Nanobody variants against a DUF1236 domain

The binder covers a patch of the target made up of a short helix, the neighbouring strands with their exposed hydrophobic side chains, and loops near both ends of the chain. The target is a DUF1236 domain-containing protein from Hyphomicrobiales, and the sequence shown may be just one domain of it. The binder is a nanobody. All structures and binding effects here are computed rather than measured, and may be mistaken.

Target sequence: MIVESDVEPATVDFDINVGVAVPETVTLHPLPPRIIELVPAYRNYVYFILADGRIVIVEPSSHKVVYIIA

Starting nanobody: QVQLQESGGGLVQPGGSLRLSCAASGSSLSNSITGWYRQVPGKERELVATIFARGHEIFADSARGRFTISRGNAKNTVYLQMNNLKPEDTAVYYCWSLSIRNLDDDTWGQGTQVTVSS

Computed backbone of the complex, before any changes:
């Protein structure tokens, strides 16, 4: 079976801003290859997607938001 | 299934302008990441510009300041406005799109030739 690479949008009850720590309840995913091509500085980072379509990039070591793509 | 059709390519003199269009059918670009790559024969594809679902834009260094990208949601079309064109911009320009629900499954157009020469 081929696993879909879909990522369900997260619903969060905290403000999303650069520097905010992401709770452990939010599932974080490795960046897909196409997105790494777009933002290569973040190639080893993780992400989640908000229900409104924003892509939130998170530093794995600190679990803090470092970049938000709207 | 999304289908992409590029248009607007052609021959232009150095310093000139062209506007490329990428019209989508089968799905809306309003929930997609859409952009442009270009390729010179024998070289790897090069990122040119990208527009994200909420309008965030990314440009390659070679395009920054000269090119702009926009999306007309009513026409389901993404545009690349290319100004101050240089011979180095000569390439086949490809439109591509990704749904935000599946960032591993992109769709590509067939390409449109841009030639910049005197």
């Amino acid at each position: 079976m081929i696993v879909e690479s879909d990522v369900e949008p997260a619903t969060v009850d905290f403000d999303i801003n650069v520097g905010v720590a992401v709770p452990e309840t939010v599932t974080l995913h490795p960046l897909p290859p196409r997105i790494i091509e777009l933002v290569p500085a973040y190639r080893n980072y993780v992400y989640f997607i908000l229900a409104d379509g924003r892509i939130v990039i998170v530093e794995p070591s600190s679990h803090k938001v470092v970049y938000i793509i709207a | 299934q999304v289908q992409l059709q590029e248009s607007g390519g052609g021959l232009v003199q150095p310093g000139g302008s062209l506007r490329l269009s990428c019209a989508a059918s089968g799905s809306s670009l309003s929930n997609s990441i859409t952009g442009w790559y270009r390729q010179v024969p024998g070289k790897e594809r090069e990122l040119v510009a990208t527009i994200f679902a909420r309008g965030h834009e990314i440009f390659a260094d070679s395009a920054r300041g000269r090119f702009t990208i926009s999306r007309g949601n009513a026409k389901n079309t993404v545009y690349l406005q290319m100004n101050n064109l240089k011979p180095e911009d000569t390439a086949v320009y490809y439109c591509w799109s990704l749904s935000i629900r599946n960032l591993d499954d992109d769709t590509w157009g067939q390409g449109t030739q841009v030639t910049v020469s005197s």

Residues are numbered sequentially along each chain, not by an antibody convention. At the start, the binder's CDR2 lies against target L38, I55 and the final strand, while CDR3 reaches target R34, P32 and the N-terminal loop. Every replacement is in the binder, and each variant is made from the parent, the best design up to that point.

1. The first variant combines F52→M in CDR2 with R101→L and N102→V in CDR3. Next to the parent, it is predicted to bind the target worse. In the parent, binder F52 rests on target L38, I55 and I69, R101 lies against target P9, and N102 grazes target S5 and D6. The variant has no reliable modelled position. Exchanging a rigid ring for flexible methionine may loosen the hydrophobic contact, but the three effects cannot be separated.

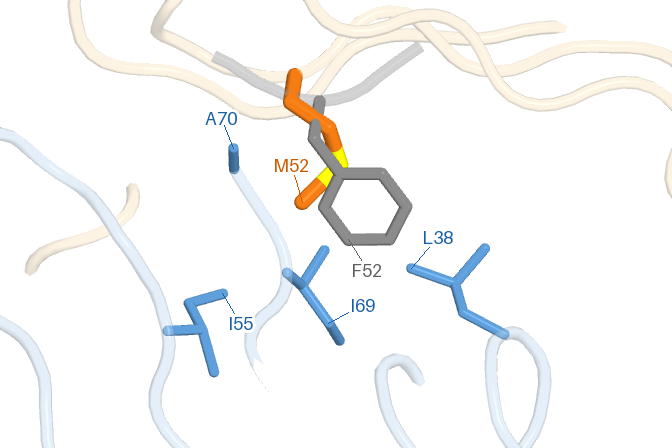
F52→M with target L38, I55, I69 and A70; in the close-ups the old side chain is gray, the new one orange and the target's residues blue. In every panel, a dashed line is a polar contact in that particular model; the text goes by what most predictions agree on, which may be fewer bonds.

2. What I33→S, R54→S and R101→S produce together is much weaker predicted binding. Binder I33, in CDR1, sits at the fringe of target I35, L38 and I55, while binder R54, in CDR2, hydrogen-bonds to the backbone of target D52 and A70. Serine is too short to fill the space of any of the three old side chains, which may be why the variant cannot be placed with confidence.

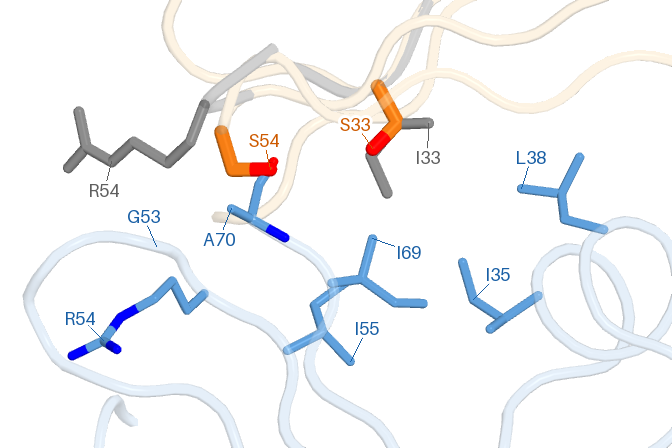
R54→S and I33→S, laid onto the parent's pose, with target I35, L38, G53, R54, I55, I69 and A70.

3. Predicted affinity after H56→G, in CDR2, stands about level with the parent's. Glycine gives up the hydrogen bond to target Y67 and the packing on I69, but keeps the backbone hydrogen bond with A70, which needs no side chain. Binder R54 gains a salt bridge to target D52, though it also nears the like-charged target R54. The histidine appears dispensable.

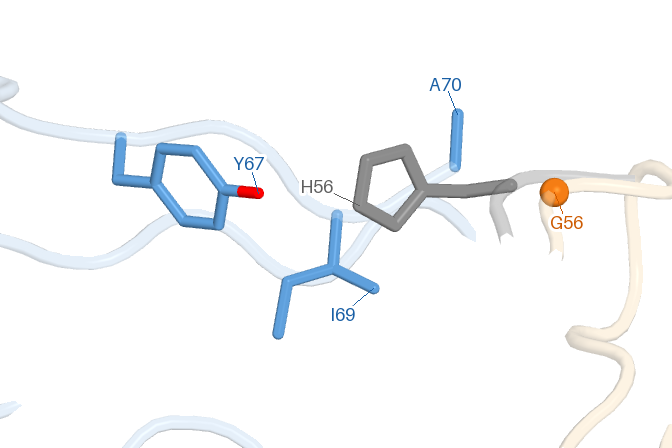
H56→G with target Y67, I69 and A70.

4. The D104→N variant, altered in CDR3, is expected to bind about as well as the parent. Aspartate lies against target S5, and asparagine, similar in size but uncharged, lies against E4 instead. Removing the charge beside this acidic loop seems insufficient on its own to matter.

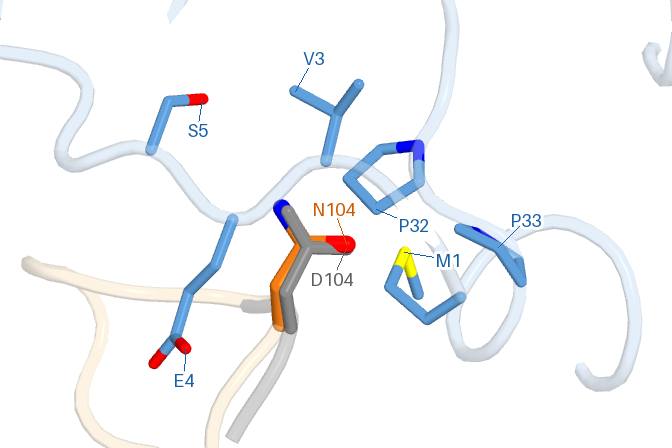
D104→N with target M1, V3, E4, S5, P32 and P33.

5. S99→P, in CDR3, leaves predicted binding essentially unaltered. Neither residue makes lasting contact with the target, but proline restricts the backbone, and contacts shift elsewhere. Binder I100 meets target I55, binder R45 and R54 form salt bridges with target E37 and D52 respectively, and binder L98 leaves target R34. These changes bring no net benefit.

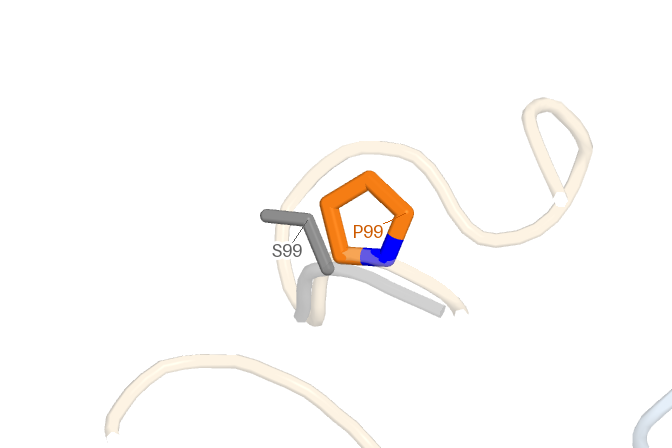
S99→P, with no target residue close enough to be drawn.

6. With L98→V and R101→L, both in CDR3, modelled affinity remains near the parent's. The shorter valine no longer reaches target R34, while leucine takes over arginine's packing on target P9, and binder I100 picks up target G53. Since R101→L is tolerated here, it is unlikely to explain the loss in variant 1 by itself.

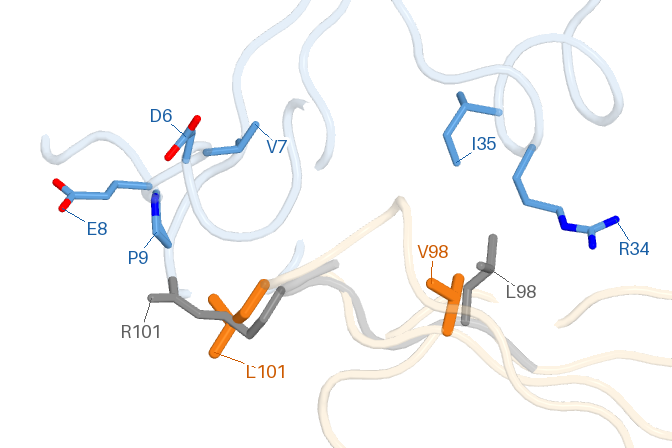
R101→L and L98→V with target D6, V7, E8, P9, R34 and I35.

7. Compared with the parent, the variant carrying R54→I and D104→H is predicted to bind worse. Its placement is uncertain, so the new contacts are unknown. Binder R54 lies between target D52 and A70, a polar setting that may suit branched, nonpolar isoleucine poorly, although a cost from histidine near target S5 cannot be excluded.

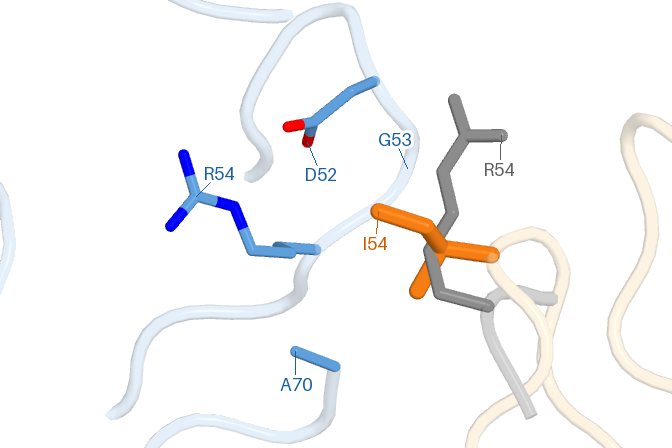
R54→I with target D52, G53, R54 and A70.

8. R54→L, I58→V and R101→K together yield weaker predicted binding, again without a dependable model of the complex. Valine trims a CDR2 side chain that only brushes target L38 and V39, and lysine keeps the charge near target P9. Leucine is the more drastic change. Serine, isoleucine and leucine at binder position 54 have now all accompanied losses, which suggests a role for arginine, though none is tested alone.

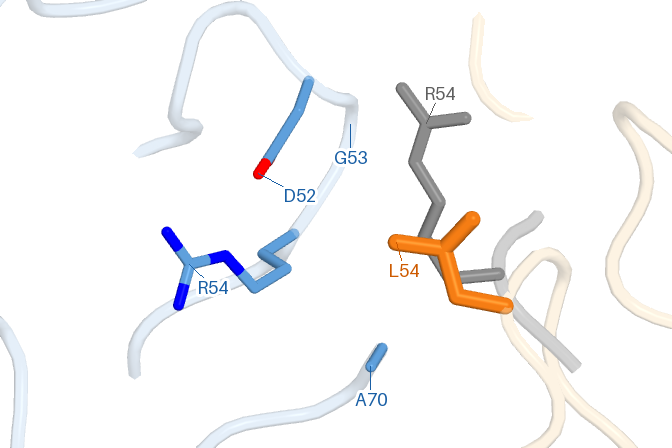
R54→L with target D52, G53, R54 and A70.

9. Predicted affinity after I58→H and L103→V falls far below the parent's. Binder L103, in CDR3, fits among target P32, I35 and Y47, where the shorter valine could leave a gap. Histidine, meanwhile, brings a polar ring near target L38 and V39. With no trustworthy position for the variant, either or both may be responsible.

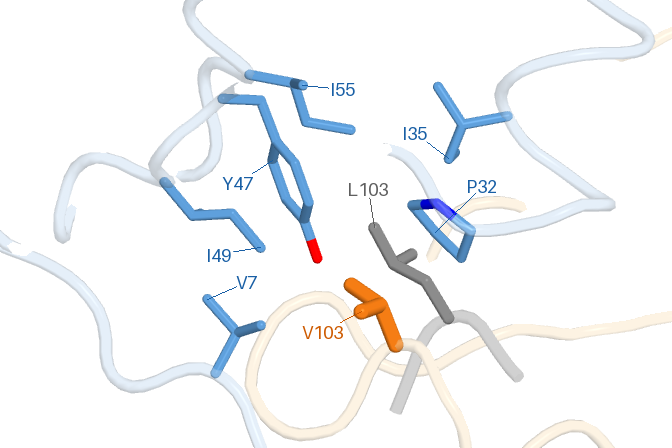
L103→V with target V7, P32, I35, Y47, I49 and I55.

10. Next to the parent, the D104→Y variant is predicted to bind better. Where aspartate meets target S5, tyrosine spreads across E4, P32 and P33. Aromatic rings pack well against proline, and since asparagine made no difference, the added surface is a likelier cause than the lost charge. Binder I100 also gains contact with target G53, and binder N102 a hydrogen bond to target D6. This variant becomes the parent.

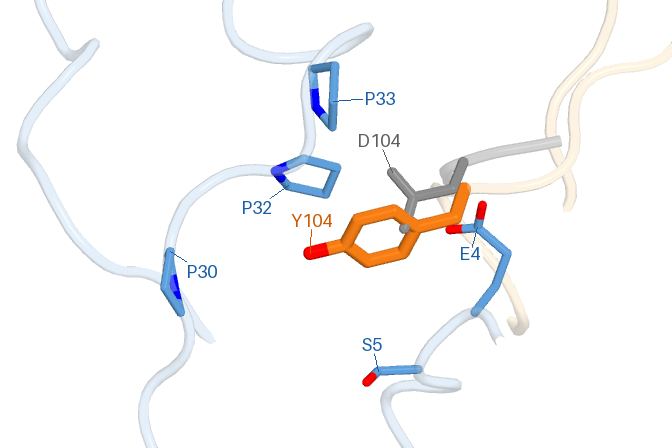
D104→Y with target E4, S5, P30, P32 and P33.

11. What I33→L produces is weaker predicted binding. Leucine still skims target I35 and L38 but no longer I55. Elsewhere, binder F52, R54 and H56 lose packing on target I55, D52 and A70 respectively. Isoleucine hardly meets the target itself, so its branched shape may matter by supporting CDR2.

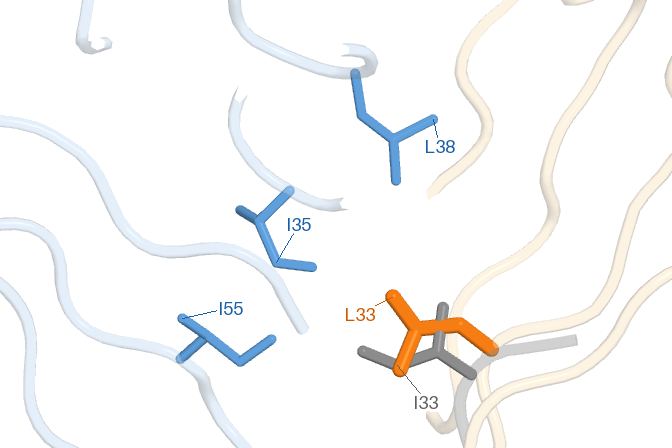
I33→L with target I35, L38 and I55.

12. With A53→V and H56→E, both in CDR2, predicted affinity rises above the parent's. Valine packs against target G53, which alanine only approaches and which has no side chain to obstruct it. Glutamate keeps histidine's packing on target I69 and A70 and adds hydrogen bonds to Y67 and the A70 backbone. These gains apparently outweigh the lost contacts of binder F52 with target I55 and binder N102 with target D6. The credit cannot be divided, and both replacements are carried forward.

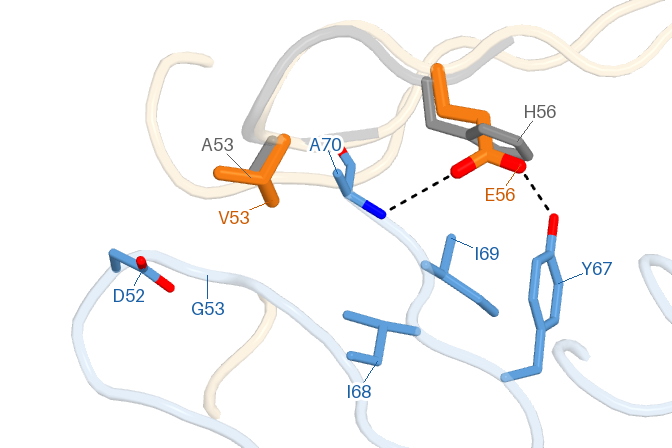
H56→E and A53→V with target D52, G53, Y67, I68, I69 and A70.

13. The variant with R101→S, N102→L and Y104→R is expected to bind worse than the parent. Binder R101 has by now acquired a salt bridge to target E8, which serine loses along with the P9 contact. Leucine packs on target D6. The new arginine pairs with D6 and bonds to the target E4 backbone, but abandons P32 and P33, and binder W108 leaves target R34. The new interactions do not appear to repay these losses.

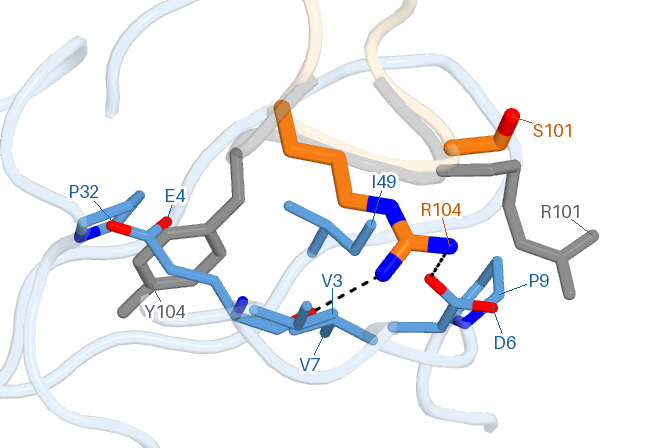
Y104→R and R101→S with target V3, E4, D6, V7, P9, P32 and I49.

14. N102→S, L103→F and D106→V, all in CDR3, lead to much weaker predicted binding. Position 102 stays marginal. Phenylalanine touches more than leucine, adding target I35, I49 and I55, but valine cannot keep aspartate's salt bridge to target R34. Binder W96 also loses R34, and binder I100 loses target I49. The missing charge pair, crowding by the larger ring, or both could explain the drop.

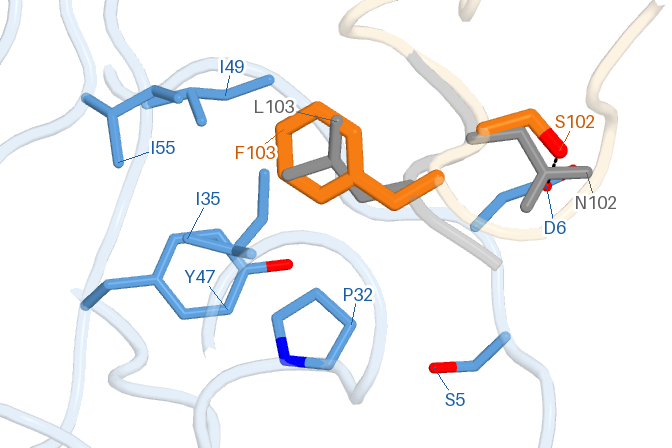
L103→F and N102→S with target S5, D6, P32, I35, Y47, I49 and I55.

15. Modelled affinity after D105→N, in CDR3, is about level with the parent's. Neither side chain holds on to the target, so this charge seems to matter little. Binder R101 gains a backbone hydrogen bond with target V7, without a clear benefit.

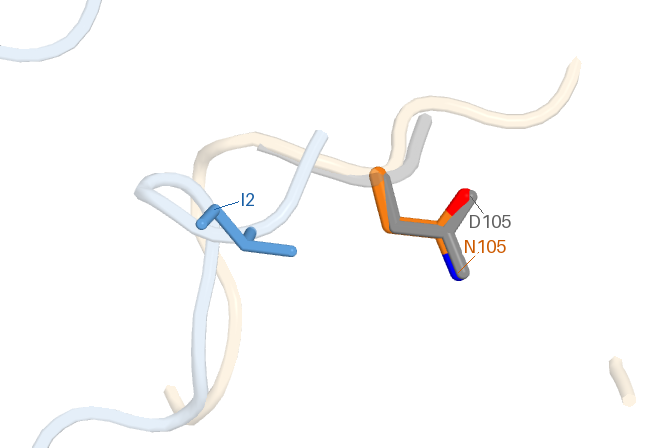
D105→N with target I2.

16. Against the parent, the F52→I variant is predicted to bind far worse. Phenylalanine spans target L38 on the helix and I69 on the strand. Isoleucine keeps I69 and adds A70 but loses L38, and binder I100 slips off target G53. Hydrophobicity alone seems inadequate here: the ring's reach and flat shape probably count, which also fits the loss in the methionine-containing variant 1.

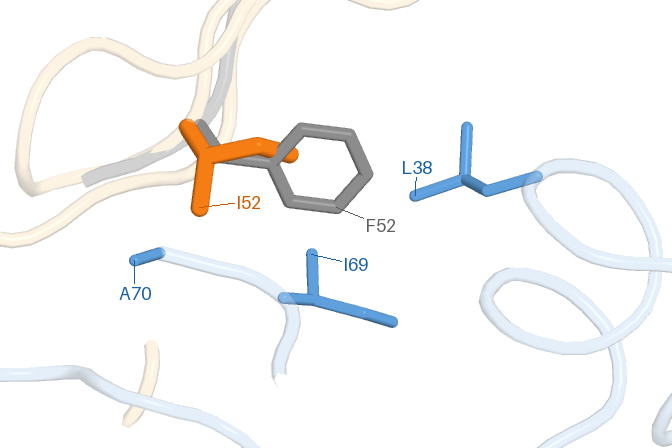
F52→I with target L38, I69 and A70.

17. The result of I100→N, in CDR3, is weaker predicted binding. Isoleucine covers target I49, G53 and I55, whereas asparagine retains only G53. A polar amide is a poor partner for the target's isoleucines, and a new backbone hydrogen bond between binder E56 and target A70 apparently does not compensate.

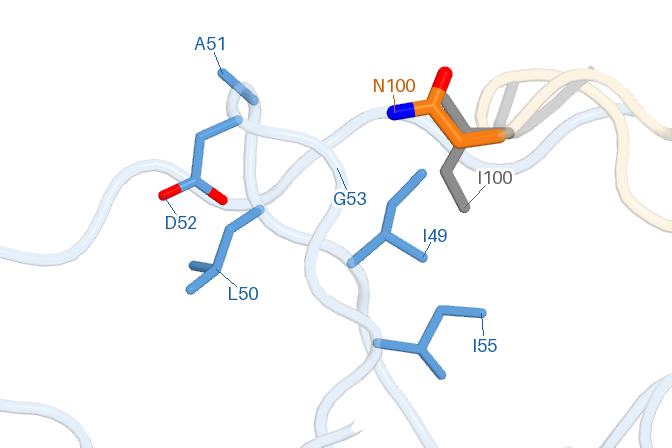
I100→N with target I49, L50, A51, D52, G53 and I55.

18. After E56→Q, Y104→H and D106→E, predicted affinity stands close to the parent's. Glutamine reproduces glutamate's contacts with target Y67, I69 and A70, suggesting that these need no charge. Histidine keeps a ring on target P32 but releases E4 and P33, and glutamate at 106 preserves the salt bridge to target R34. Small opposing effects could be hidden in the total.

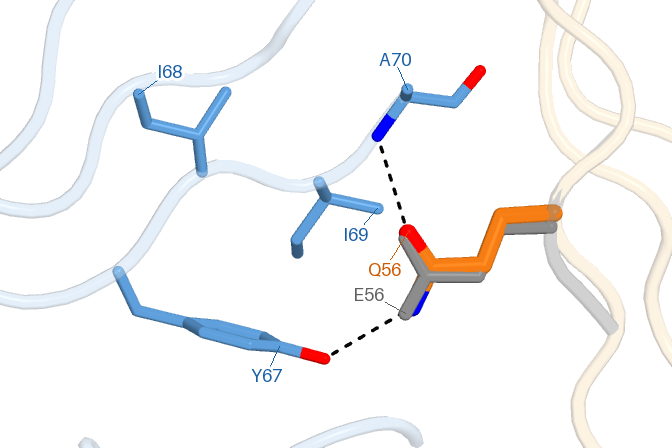
E56→Q with target Y67, I68, I69 and A70.

19. Relative to the parent, the variant with S99→P, I100→V and D106→E is predicted to bind better. Proline again makes no steady contact. Valine remains on target G53 and I55 but gives up I49, which binder R101 now covers while also forming a backbone hydrogen bond with target V7. Glutamate keeps the pairing with target R34. CDR3 may be seated better, but proline and glutamate each appeared earlier in neutral variants, and no single replacement can claim the gain. All three are kept.

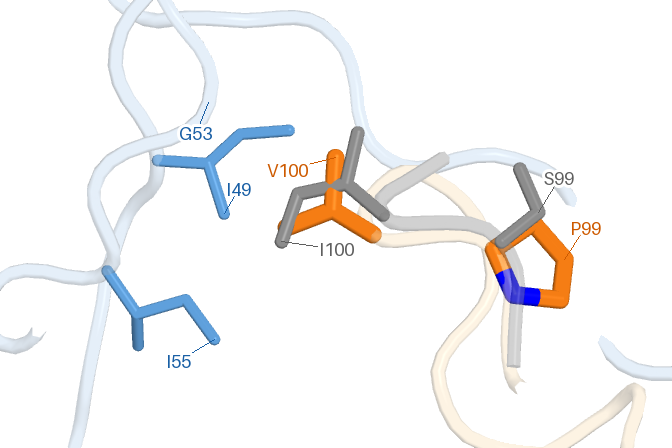
I100→V and S99→P with target I49, G53 and I55.

Variant 19 is the best design overall. It carries A53→V, H56→E, S99→P, I100→V, D104→Y and D106→E, has a confidently modelled interface, and is predicted to bind far better than the starting nanobody.

Final nanobody: QVQLQESGGGLVQPGGSLRLSCAASGSSLSNSITGWYRQVPGKERELVATIFVRGEEIFADSARGRFTISRGNAKNTVYLQMNNLKPEDTAVYYCWSLPVRNLYDETWGQGTQVTVSS

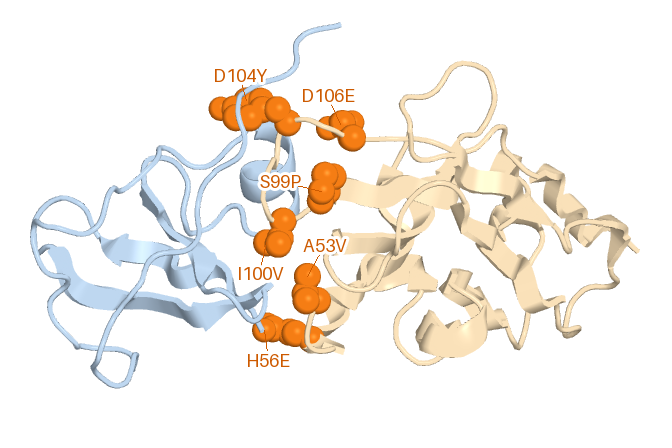
The whole final complex, with the target pale blue, the binder pale orange and the side chains that differ from the start as orange spheres.

The predictions favor a binder that covers this target's hydrophobic patches with well-fitted side chains. The clearest cases are phenylalanine at binder position 52, spanning target L38 and I69; isoleucine or valine at 100, over target G53 and I55; and a ring at 104, with tyrosine reaching target P32 and P33. Isoleucine at 33 appears to support this arrangement. Evidence from combined replacements also favors leucine at 103, against target P32, I35 and Y47, and valine at 53, against target G53.

Around these patches, the models favor an acidic residue at binder position 106 for target R34, arginine at 54 for target D52, and glutamate or glutamine at 56 for target Y67 and A70. The unchanged binder residues Y37, L47, T50, W96 and W108 line the target's helix, while position 105 tolerates losing its charge.

The predictions argue against isoleucine at binder position 52, leucine at 33 and a polar amide at 100. Less certainly, they discourage replacing binder R54, resizing L103, removing the acid at 106, or trading the ring at 104 for a salt bridge.